The target is an acylphosphatase from Bacteria, a small enzyme that hydrolyses acyl phosphates; the chain used here may be one domain of it.

Target sequence: MEKKGAIIKIYGKVQGVGFRYYTQQKAHELSIDGFVQNRPDGSVYVEAEGSEENLDAFILWCHDGPGWARVTNITVQRTPAFGYDEFTIK

The binder is an antibody Fv, a heavy and a light variable domain. Residues are numbered sequentially along each chain, not by an antibody scheme.

Starting design: VH: EVKLVESGGGLVQPGGSLKLSCATSGFTFSDSKMYWVRQNSEKRLEWVAFIRNKEGIKFYADIVKGRFTISRDNAKNTLYLQMSRLKSEDTAMYYCTRRDEIIFGNVNLPVAFDDWGQGTLVTVSA VL: DIQMTQTTSSLSASLGDRVTISCRASQDVDKFVNWYQQKPDGTVKLLIFYASYLQSGVPSRFSGSGSGTDYSLTISNLEQEDIATYFCQQGQSSPRTFGGGTKLEIL

Structure prediction before any mutation:
């Protein structure tokens, strides 16, 4: 199956709410590989890859995030696959 | 089988107050993200307020911030909108909507407003 | 706020026609554009989510496409029940704003 990639930047009240942990869990559910990390500006940064349909579903999940998150904006850059073997928290 | 019924609209003077209600049935209300959306006389739709399934997380459109309060009573399956300091620009049909989970692949995602009530009319006129 | 523009405010077409309704965002919304149908009685239903995915129970004659700032809804083989106003909405950034609507009349 052809894999697609994306660079996702997530803004709002998104740190300190379990975002990275639940992002990893969602990535596993959707067979998404890549990583998630907090950035100094308060945003969450994600590199993700998987099937196009599963990647779309993963990006849609990021718009809501986990229960206490308040996502106000996301930027998405669609890319070729990166070559990841797993989804990690950095 | 999903049912959303708005009530509490009416004619009110500028500066007045109204409380809208939305009675719901046919779904698990306490798990749903709930919204108020309004449509003015020019047919423009505007998002007004949003409340997540936890009572402490609310958002408001800038034009209503400080004047409107969204709330929910999960025991009564009812959504509310308390409107204060009403202006003529607030004249609109007010819809209660929910953002249910859409099955996408093997995952549920709350992506869009998929159920709407019939609306309740608020007219603000001197 | 992201402005959603539907430049065509009304359209007339015949039964069986294929029509396309356009929607433009003031900035990139990725694919997070939803389409709604409002019937003359005021009833509103979701048709398309995330640009191109068909909501359950919606006839396959409805389709959506687009990316970046430009999106469209296409209705093939128009039927009488398709008399409605069609709204786009972006979900990329709060607040989730709507287009001004395109009213479809069937001659």
């Amino acid at each position: 199956m052809e894999k697609k990639g994306a660079i996702i930047k997530i803004y709002g009240k998104v740190q300190g709410v379990g975002f990275r942990y639940y992002t990893q869990q969602k990535a596993h559910e959707l067979s998404i590989d890549g990583f998630v990390q907090n950035r100094p500006d308060g945003s969450v940064y994600v590199e993700a890859e998987g099937s196009e349909e599963n990647l779309d579903a993963f990006i849609l999940w990021c718009h809501d995030g986990p229960g206490w998150a308040r996502v106000t904006n996301i930027t998405v850059q669609r890319t070729p696959a990166f070559g990841y073997d797993e989804f990690t928290i950095k | 089988e999903v049912k959303l019924v708005e009530s509490g609209g009416g004619l009110v003077q500028p500066g007045g107050s109204l409380k809208l209600s939305c009675a719901t049935s046919g779904f698990t209300f306490s798990d749903s993200k709930m919204y108020w959306v309004r449509q003015n006389s020019e047919k423009r739709l505007e998002w007004v307020a949003f409340i997540r399934n936890k009572e402490g997380i609310k958002f408001y459109a800038d034009i209503v911030k400080g004047r409107f309060t969204i709330s929910r009573d999960n025991a009564k399956n009812t959504l509310y909108l308390q409107m204060s300091r009403l202006k003529s620009e607030d004249t609109a049909m007010y819809y209660c909507t929910r953002r249910d989970e859409i099955i996408f692949g093997n995952v549920n995602l709350p992506v869009a407003f998929d159920d709407w009530g019939q609306g309740t009319l608020v007219t603000v006129s001197a | 706020d992201i402005q959603m523009t539907q430049t065509t405010s009304s359209l007339s077409a015949s039964l069986g026609d294929r029509v396309t309704i356009s929607c433009r965002a003031s900035q990139d919304v990725d694919k997070f554009v939803n389409w709604y149908q409002q019937k003359p009685d005021g009833t509103v239903k979701l048709l398309i989510f995330y640009a191109s995915y068909l909501q359950s129970g919606v006839p396959s004659r409805f389709s959506g496409s687009g990316s970046g700032t430009d999106y469209s809804l296409t209705i093939s083989n128009l039927e009488q029940e398709d008399i409605a106003t069609y709204f786009c909405q972006q979900g990329q950034s709060s607040p989730r704003t709507f287009g001004g609507g395109t009213k479809l009349e069937i001659l």

The site combined two helical stretches, a loop and a strand. One helix offered Lys26, Glu29 and Leu30. The other ran from Glu53 to Asp64 and mixed acids (Glu53, Asp56, Asp64) with greasy or aromatic residues (Ala57, Leu60, Trp61). The loop of Gly67, Trp68 and Ala69 led into a strand from Arg70 to Arg78, with Lys13 on a strand nearby. The heavy chain covered the helices, the loop and Arg70; the light chain covered the rest of the strand and reached back to Asp56, Leu60 and His63.

Everything below, structures and binding effects alike, was computed; nothing was measured. Each variant was built on the template, meaning the best design up to that point.

### Variant 1: heavy position 57

The change was heavy Ile57Asp, in CDR-H2. So, this variant versus the template: it was predicted to bind tighter. Ile57 had rested against target Trp68. Asp57 instead formed a salt bridge with target Arg70, and nearby heavy Glu55 took up contact with Trp68. The likely reason is charge: an acid suits a basic Arg70 better than an alkyl side chain does. Asp57 was carried into the template.

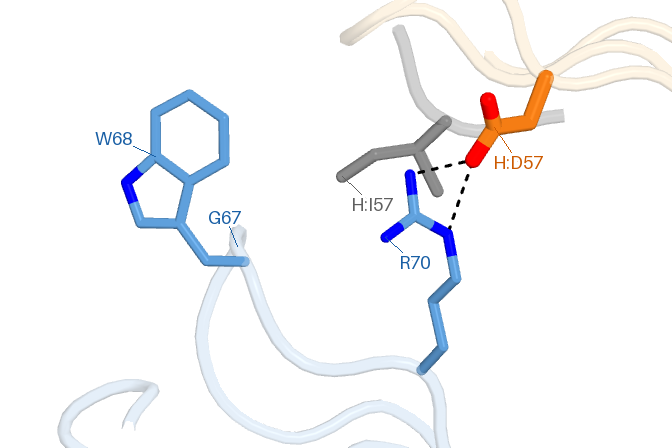
Heavy Ile57Asp, with the old side chain in gray, the new one in orange and target residues Gly67, Trp68 and Arg70 in blue. These views use one predicted model apiece and draw its polar contacts as dashes; the text counts only contacts that most of the models share.

### Variant 2: heavy position 107 and light position 93

Two changes came together: heavy Val107Thr in CDR-H3 and light Ser93Gln in CDR-L3. If the template was edited this way, it was predicted to bind less strongly. Val107 had sat against target Leu30. Thr107 kept that contact and added hydrogen bonds to target Lys26 and Glu29, while Gln93 settled against target Asn73, which Ser93 had only approached. Light Gln92, however, lost its hydrogen bond to target His63. That loss may have outweighed the new contacts, but the two changes were not separated. The template was kept.

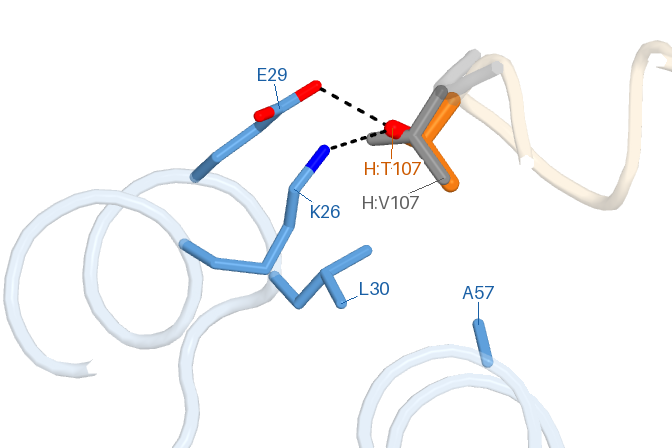
Heavy Val107Thr beside target residues Lys26, Glu29, Leu30 and Ala57.

### Variant 3: heavy position 56 and light positions 30 and 94

The changes were heavy Gly56Asp in CDR-H2, light Asp30Tyr in CDR-L1 and light Ser94Tyr in CDR-L3. Taken together, this variant may well bind the target more tightly than the template, by prediction. Asp30 had touched target Val76 and formed a salt bridge with Arg78; Tyr30 gave up that bridge and lay against Thr75 and Val76. Tyr94 kept the backbone-to-backbone hydrogen bond with target Thr72 and added side-chain contact there. Asp56 only came near Lys13 and Trp68. The broader tyrosine surface along the strand probably helped, though no single change can be credited. All three were carried forward.

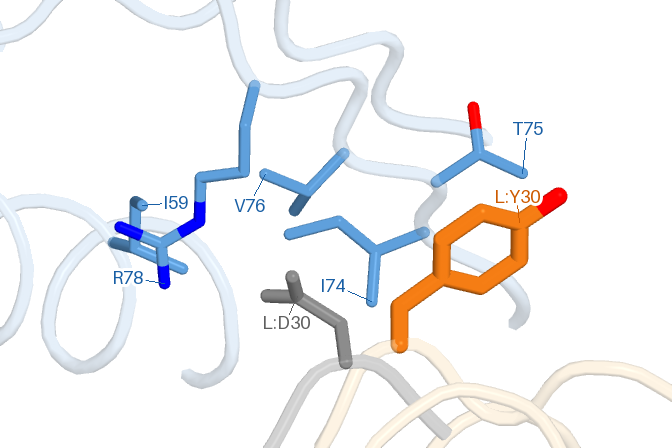
Light Asp30Tyr beside target residues Ile59, Ile74, Thr75, Val76 and Arg78.

### Variant 4: light positions 30 and 94

Both new light-chain tyrosines were replaced, by Tyr30Leu and Tyr94Arg. The pair weakened predicted binding by a large margin. Tyr30 had covered target Thr75 and Val76, and Tyr94 had lain on Thr72. With Leu30 and Arg94 the model gave no placement of the antibody that could be trusted, so there were no new contacts to read. Losing two aromatic side chains from the strand at once is a plausible cause, but their shares cannot be divided. The template was unchanged.

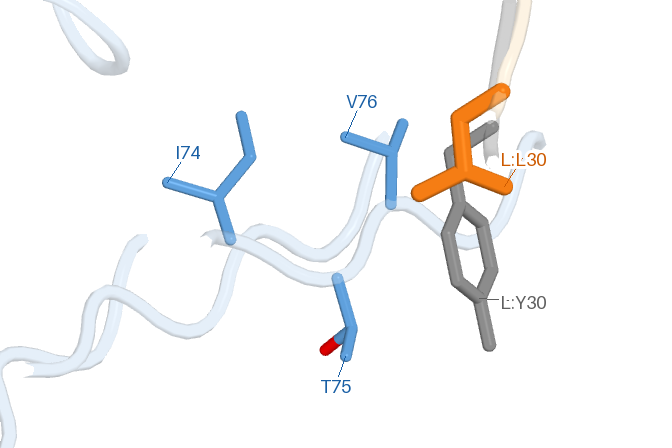
Light Tyr30Leu beside target residues Ile74, Thr75 and Val76.

### Variant 5: heavy position 104

Heavy Phe104Leu, in CDR-H3, was tested alone. It appeared to be binding-neutral in the prediction. Phe104 had rested against target Glu53 and Ala57; Leu104 touched both and also Asp56. The likely reading is that this patch asks for a greasy side chain and does not insist on an aromatic ring. With nothing gained, Phe104 stayed in the template.

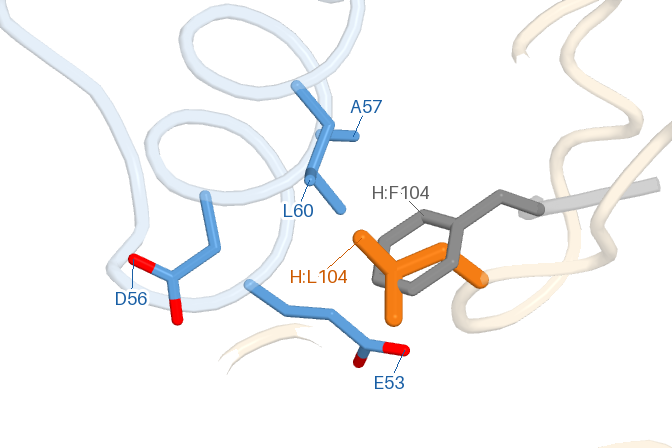
Heavy Phe104Leu beside target residues Glu53, Asp56, Ala57 and Leu60.

### Variant 6: heavy positions 56 and 107, light position 30

The changes were heavy Asp56Arg, heavy Val107Met and light Tyr30Ile. So, this variant versus the template: it was predicted to bind much weaker. Before the change, Asp56 had been close to target Lys13 and Trp68, Val107 had lain against Glu29 and Leu30, and Tyr30 had covered Thr75 and Val76. Afterwards the model again offered no dependable binding arrangement. Arg56 would have put a positive charge near the positive Lys13, one possible cause among three changes that were never separated. None was kept.

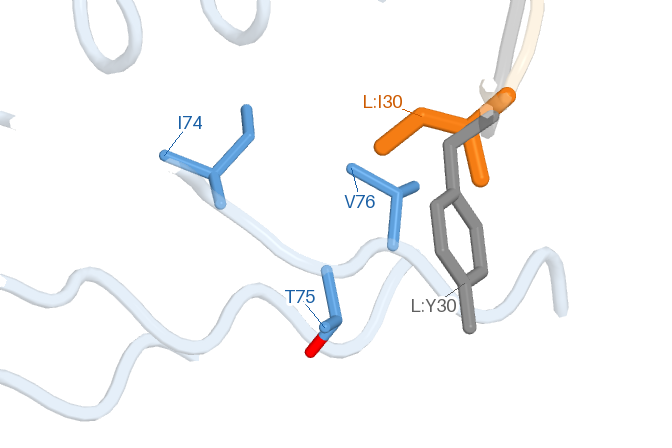
Light Tyr30Ile beside target residues Ile74, Thr75 and Val76.

### Variant 7: heavy position 109 and light position 31

Heavy Leu109Phe in CDR-H3 was joined by light Lys31Leu in CDR-L1. If the template was edited this way, it was predicted to bind far less strongly. Leu109 had nestled against target Ala57, Leu60 and Trp61; Phe109 kept the first two, lost Trp61 and met Asp56. Leu31 removed a positive charge that had sat near target Arg78, yet only skimmed that residue. Elsewhere heavy Lys33 lost its hydrogen bonds to the backbone of Asp64 and Ala69, and heavy Phe50 left Arg70. The bulk of Phe109 may have disturbed the fit, though Leu31 could have contributed. The template stood.

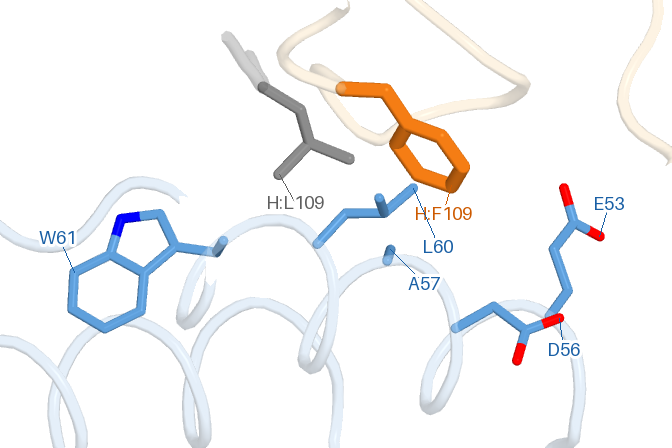
Heavy Leu109Phe beside target residues Glu53, Asp56, Ala57, Leu60 and Trp61.

### Variant 8: heavy positions 59 and 104, light position 96

The changes were heavy Phe59Tyr in CDR-H2, heavy Phe104Met in CDR-H3 and light Arg96Gln in CDR-L3. Taken together, this variant may well bind the target less tightly than the template, by prediction. Tyr59 held the same contact with target Arg70 as Phe59. Met104 gave up Glu53 but kept Ala57 and added Asp56 and Leu60. Arg96 had been only marginally near His63 and Val71, and Gln96 made no lasting contact. Heavy Lys33 also lost its bond to the backbone of Ala69, and heavy Phe50 its contact with Arg70. Those side losses may explain the drop; which change caused them is unclear. The template was retained.

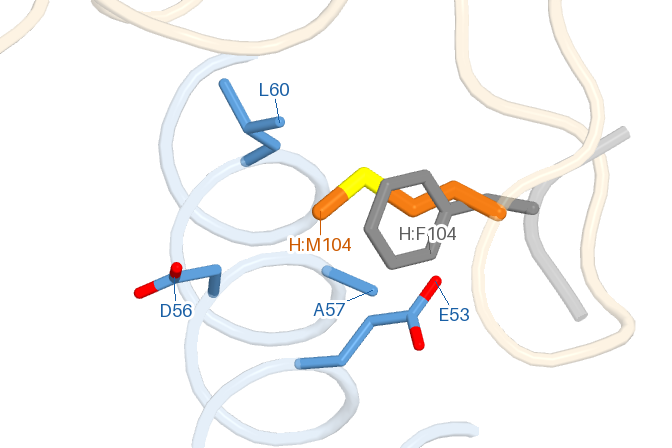
Heavy Phe104Met beside target residues Glu53, Asp56, Ala57 and Leu60.

### Variant 9: heavy position 57

Heavy Asp57Tyr was tested alone. It weakened predicted binding. Asp57 had both touched target Arg70 and formed a salt bridge with it; Tyr57 kept the contact but not the bridge. Heavy Lys33 lost its hydrogen bonds to the backbone of Asp64 and Ala69, while heavy Arg52 gained one to the backbone of Gly67. The likely reason is the missing negative charge opposite Arg70, which fits the earlier gain when Asp57 replaced isoleucine. Asp57 stayed.

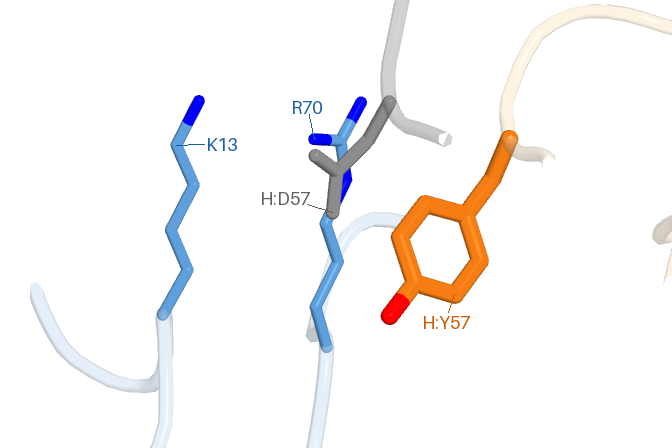
Heavy Asp57Tyr beside target residues Lys13 and Arg70.

### Variant 10: heavy position 109 and light position 96

Heavy Leu109Glu came with light Arg96Lys. Taken together, they appeared to disfavor binding strongly in the prediction. Leu109 had filled a greasy patch made by target Ala57, Leu60 and Trp61; Glu109 retained only slight contact with Trp61. Lys96, like Arg96 before it, stayed at the margin near His63. A charged side chain is a poor match for that patch, which probably accounts for much of the loss, though Lys96 was not tested apart. The template did not change.

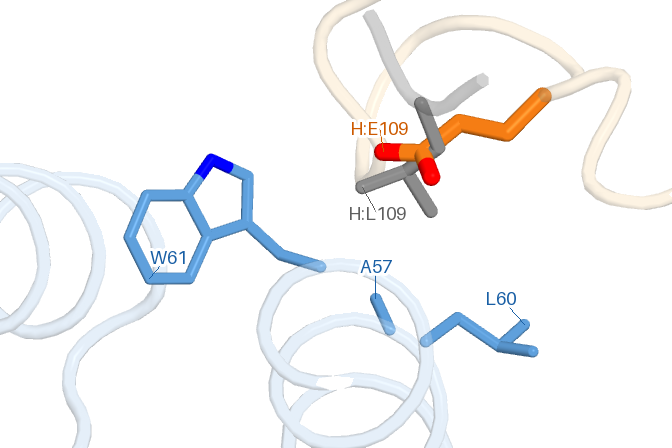
Heavy Leu109Glu beside target residues Ala57, Leu60 and Trp61.

### Variant 11: heavy position 109 and light position 92

The changes were heavy Leu109Trp and light Gln92Met, the latter in CDR-L3. So, this variant versus the template: it was predicted to bind much weaker. Trp109 held no lasting contact with the target, losing Ala57, Leu60 and Trp61. Met92 kept the backbone-to-backbone hydrogen bond with target Ile74 but lost the one its side chain had made to the Ile74 backbone, since methionine lacks glutamine's amide. Heavy Phe104 and Val107 also lost contacts, with Glu53 and Leu30. Trp109 was probably too large for the space leucine had filled, but the shares remain unknown. Neither change was adopted.

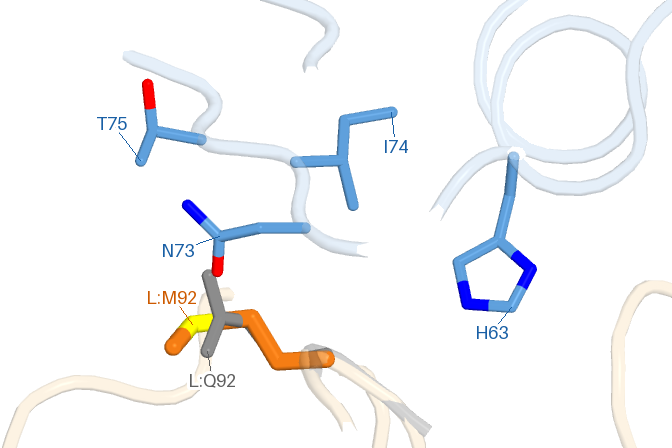
Light Gln92Met beside target residues His63, Asn73, Ile74 and Thr75.

### Variant 12: heavy position 59

Heavy Phe59Tyr now stood alone. If the template was edited this way, it was predicted to bind just about as strongly. Phe59 had lain against target Arg70, and Tyr59 did the same. Both are aromatic and similar in size, which probably explains the tie; the added hydroxyl found no new partner on the target. Phe59 remained in the template.

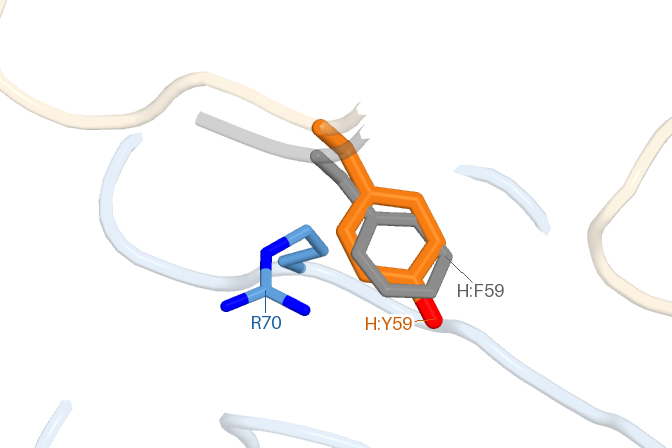
Heavy Phe59Tyr beside target residue Arg70.

### Variant 13: heavy position 57, light positions 30 and 91

The changes were heavy Asp57Ala, light Tyr30Arg and light Gly91Trp, the last in CDR-L3. Taken together, this variant may well bind the target far less tightly than the template, by prediction. Asp57 had held its salt bridge to target Arg70, Tyr30 had covered Thr75 and Val76, and the backbone of Gly91 had hydrogen-bonded to His63. The model found no reliable pose for the replacements. Removing the acid opposite Arg70 likely hurt, in line with the tyrosine variant there, but the other two changes may have cost as much. The template was left alone.

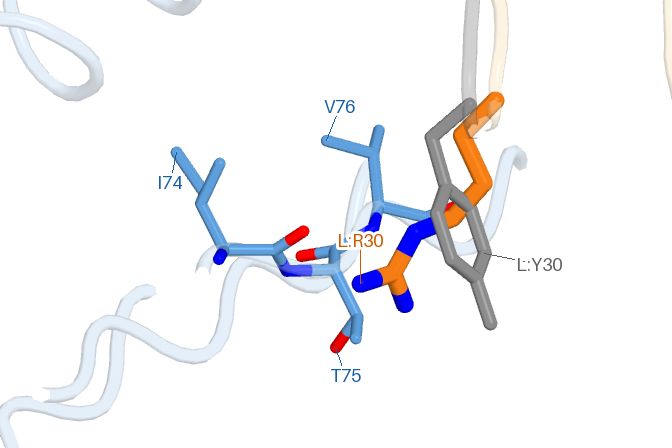
Light Tyr30Arg, laid onto the earlier design's pose, beside target residues Ile74, Thr75 and Val76.

### Variant 14: heavy position 99, light positions 30 and 92

The changes were heavy Arg99Gly in CDR-H3, light Tyr30Asn and light Gln92Leu. Together they weakened predicted binding by a large margin. Arg99 had formed a salt bridge with target Asp64; Gly99, with no side chain, reached nothing. Asn30 kept Val76 but lost Thr75. Leu92 touched Ile74 without either of the hydrogen bonds Gln92 had made there, although its backbone now bonded to His63. Several polar links vanished together, a likely but undivided cause. The template was kept.

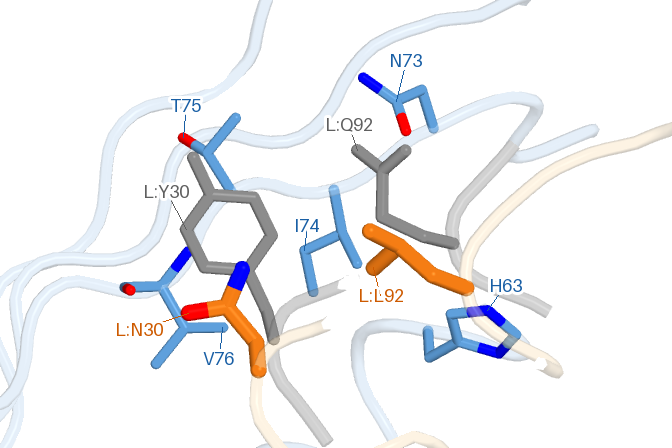
Light Gln92Leu and Tyr30Asn beside target residues His63, Asn73, Ile74, Thr75 and Val76.

### Variant 15: heavy positions 101 and 109

Two CDR-H3 changes were paired: heavy Glu101Tyr and heavy Leu109Ile. Taken together, they appeared to favor binding in the prediction. Neither Glu101 nor Tyr101 held a lasting contact with the target. Ile109 stayed on Leu60 but no longer on Ala57 or Trp61, so the listed contacts shrank. They do not explain the gain, and neither change can be credited alone. What can be said is that isoleucine kept the greasy, aliphatic character of leucine. Both changes joined the template.

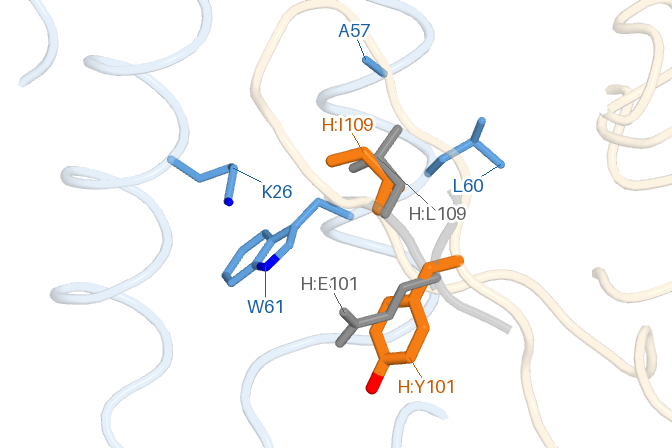
Heavy Leu109Ile and Glu101Tyr beside target residues Lys26, Ala57, Leu60 and Trp61.

### Variant 16: heavy position 99, light positions 53, 91 and 96

The changes were heavy Arg99Gln, light Tyr53Arg in CDR-L2, and light Gly91Thr and Arg96Tyr in CDR-L3. So, this variant versus the template: it was predicted to bind tighter. Gln99 exchanged the salt bridge with target Asp64 for a hydrogen bond, and heavy Tyr101 now bonded to Asp64 too. Tyr53 had hydrogen-bonded to Asp56; Arg53 only hovered near Glu53, Asp56 and Leu60. The backbone of Thr91 kept the bond to His63, and Tyr96 stayed marginal, as Arg96 had been. The added polar contact at Asp64 may have helped, but four changes moved at once. All four were carried forward.

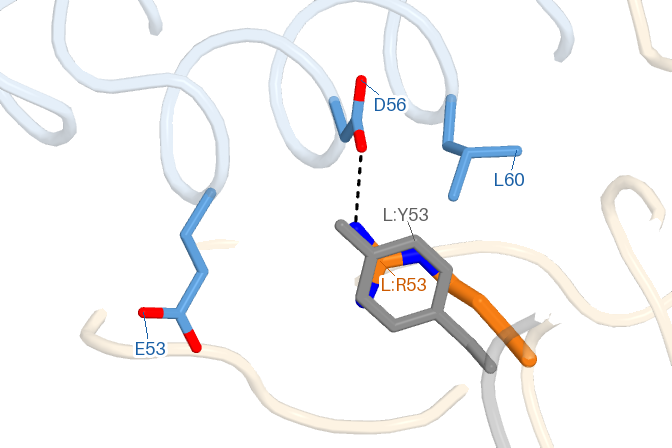
Light Tyr53Arg beside target residues Glu53, Asp56 and Leu60.

### The final design

This last variant was the best overall, predicted to bind far more strongly than the starting design.

Final design: VH: EVKLVESGGGLVQPGGSLKLSCATSGFTFSDSKMYWVRQNSEKRLEWVAFIRNKEDDKFYADIVKGRFTISRDNAKNTLYLQMSRLKSEDTAMYYCTRQDYIIFGNVNIPVAFDDWGQGTLVTVSA VL: DIQMTQTTSSLSASLGDRVTISCRASQDVYKFVNWYQQKPDGTVKLLIFYASRLQSGVPSRFSGSGSGTDYSLTISNLEQEDIATYFCQQTQSYPYTFGGGTKLEIL

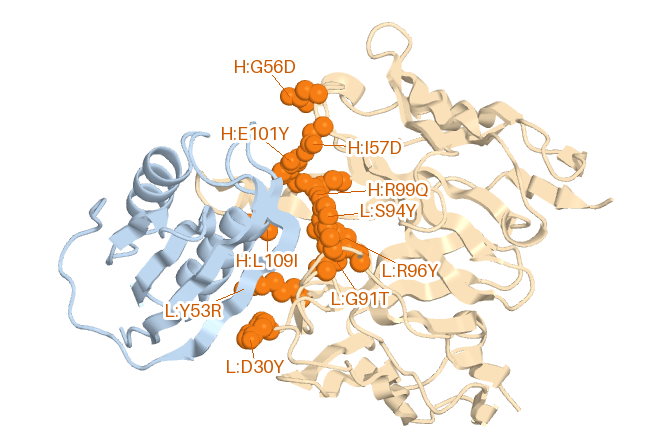
The whole final complex, target in pale blue and binder in pale orange, with side chains that differ from the start as orange spheres.

### What this target wants from a binder

The predictions favored an acid at heavy 57, opposite target Arg70. This was the best-supported lesson: aspartate helped when introduced alone, tyrosine hurt alone, and alanine appeared in a failed combination. Heavy 59, also against Arg70, accepted phenylalanine or tyrosine equally.

On the helices, the predictions favored a medium-sized aliphatic residue at heavy 109, facing Leu60 and its neighbors. Leucine and isoleucine served; phenylalanine, tryptophan and glutamate all sat in much weaker variants, each with a partner change. Heavy 104 wanted a greasy side chain, with phenylalanine and leucine about equal. Valine at heavy 107 was never bettered, though threonine and methionine were tried only in company. Around Asp64, lysine at heavy 33 and hydrogen-bonding side chains at heavy 99 and 101 made up the final contacts; glycine at 99 belonged to a failed combination.

Along the strand, the predictions favored tyrosine at light 30, against Thr75 and Val76, and at light 94, against Thr72. Every variant that replaced Tyr30 fell far behind, but always alongside other changes. Glutamine at light 92 looked worth keeping for its hydrogen bonds to Ile74, with the same caution.

The things to avoid, as far as these predictions go, are charge or large aromatic rings at heavy 109, loss of the acid at heavy 57, and giving up the light-chain tyrosines on the strand. The gains at heavy 56 and 101 and light 53, 91 and 96 came only in combinations, so testing those changes singly would be the most useful next step.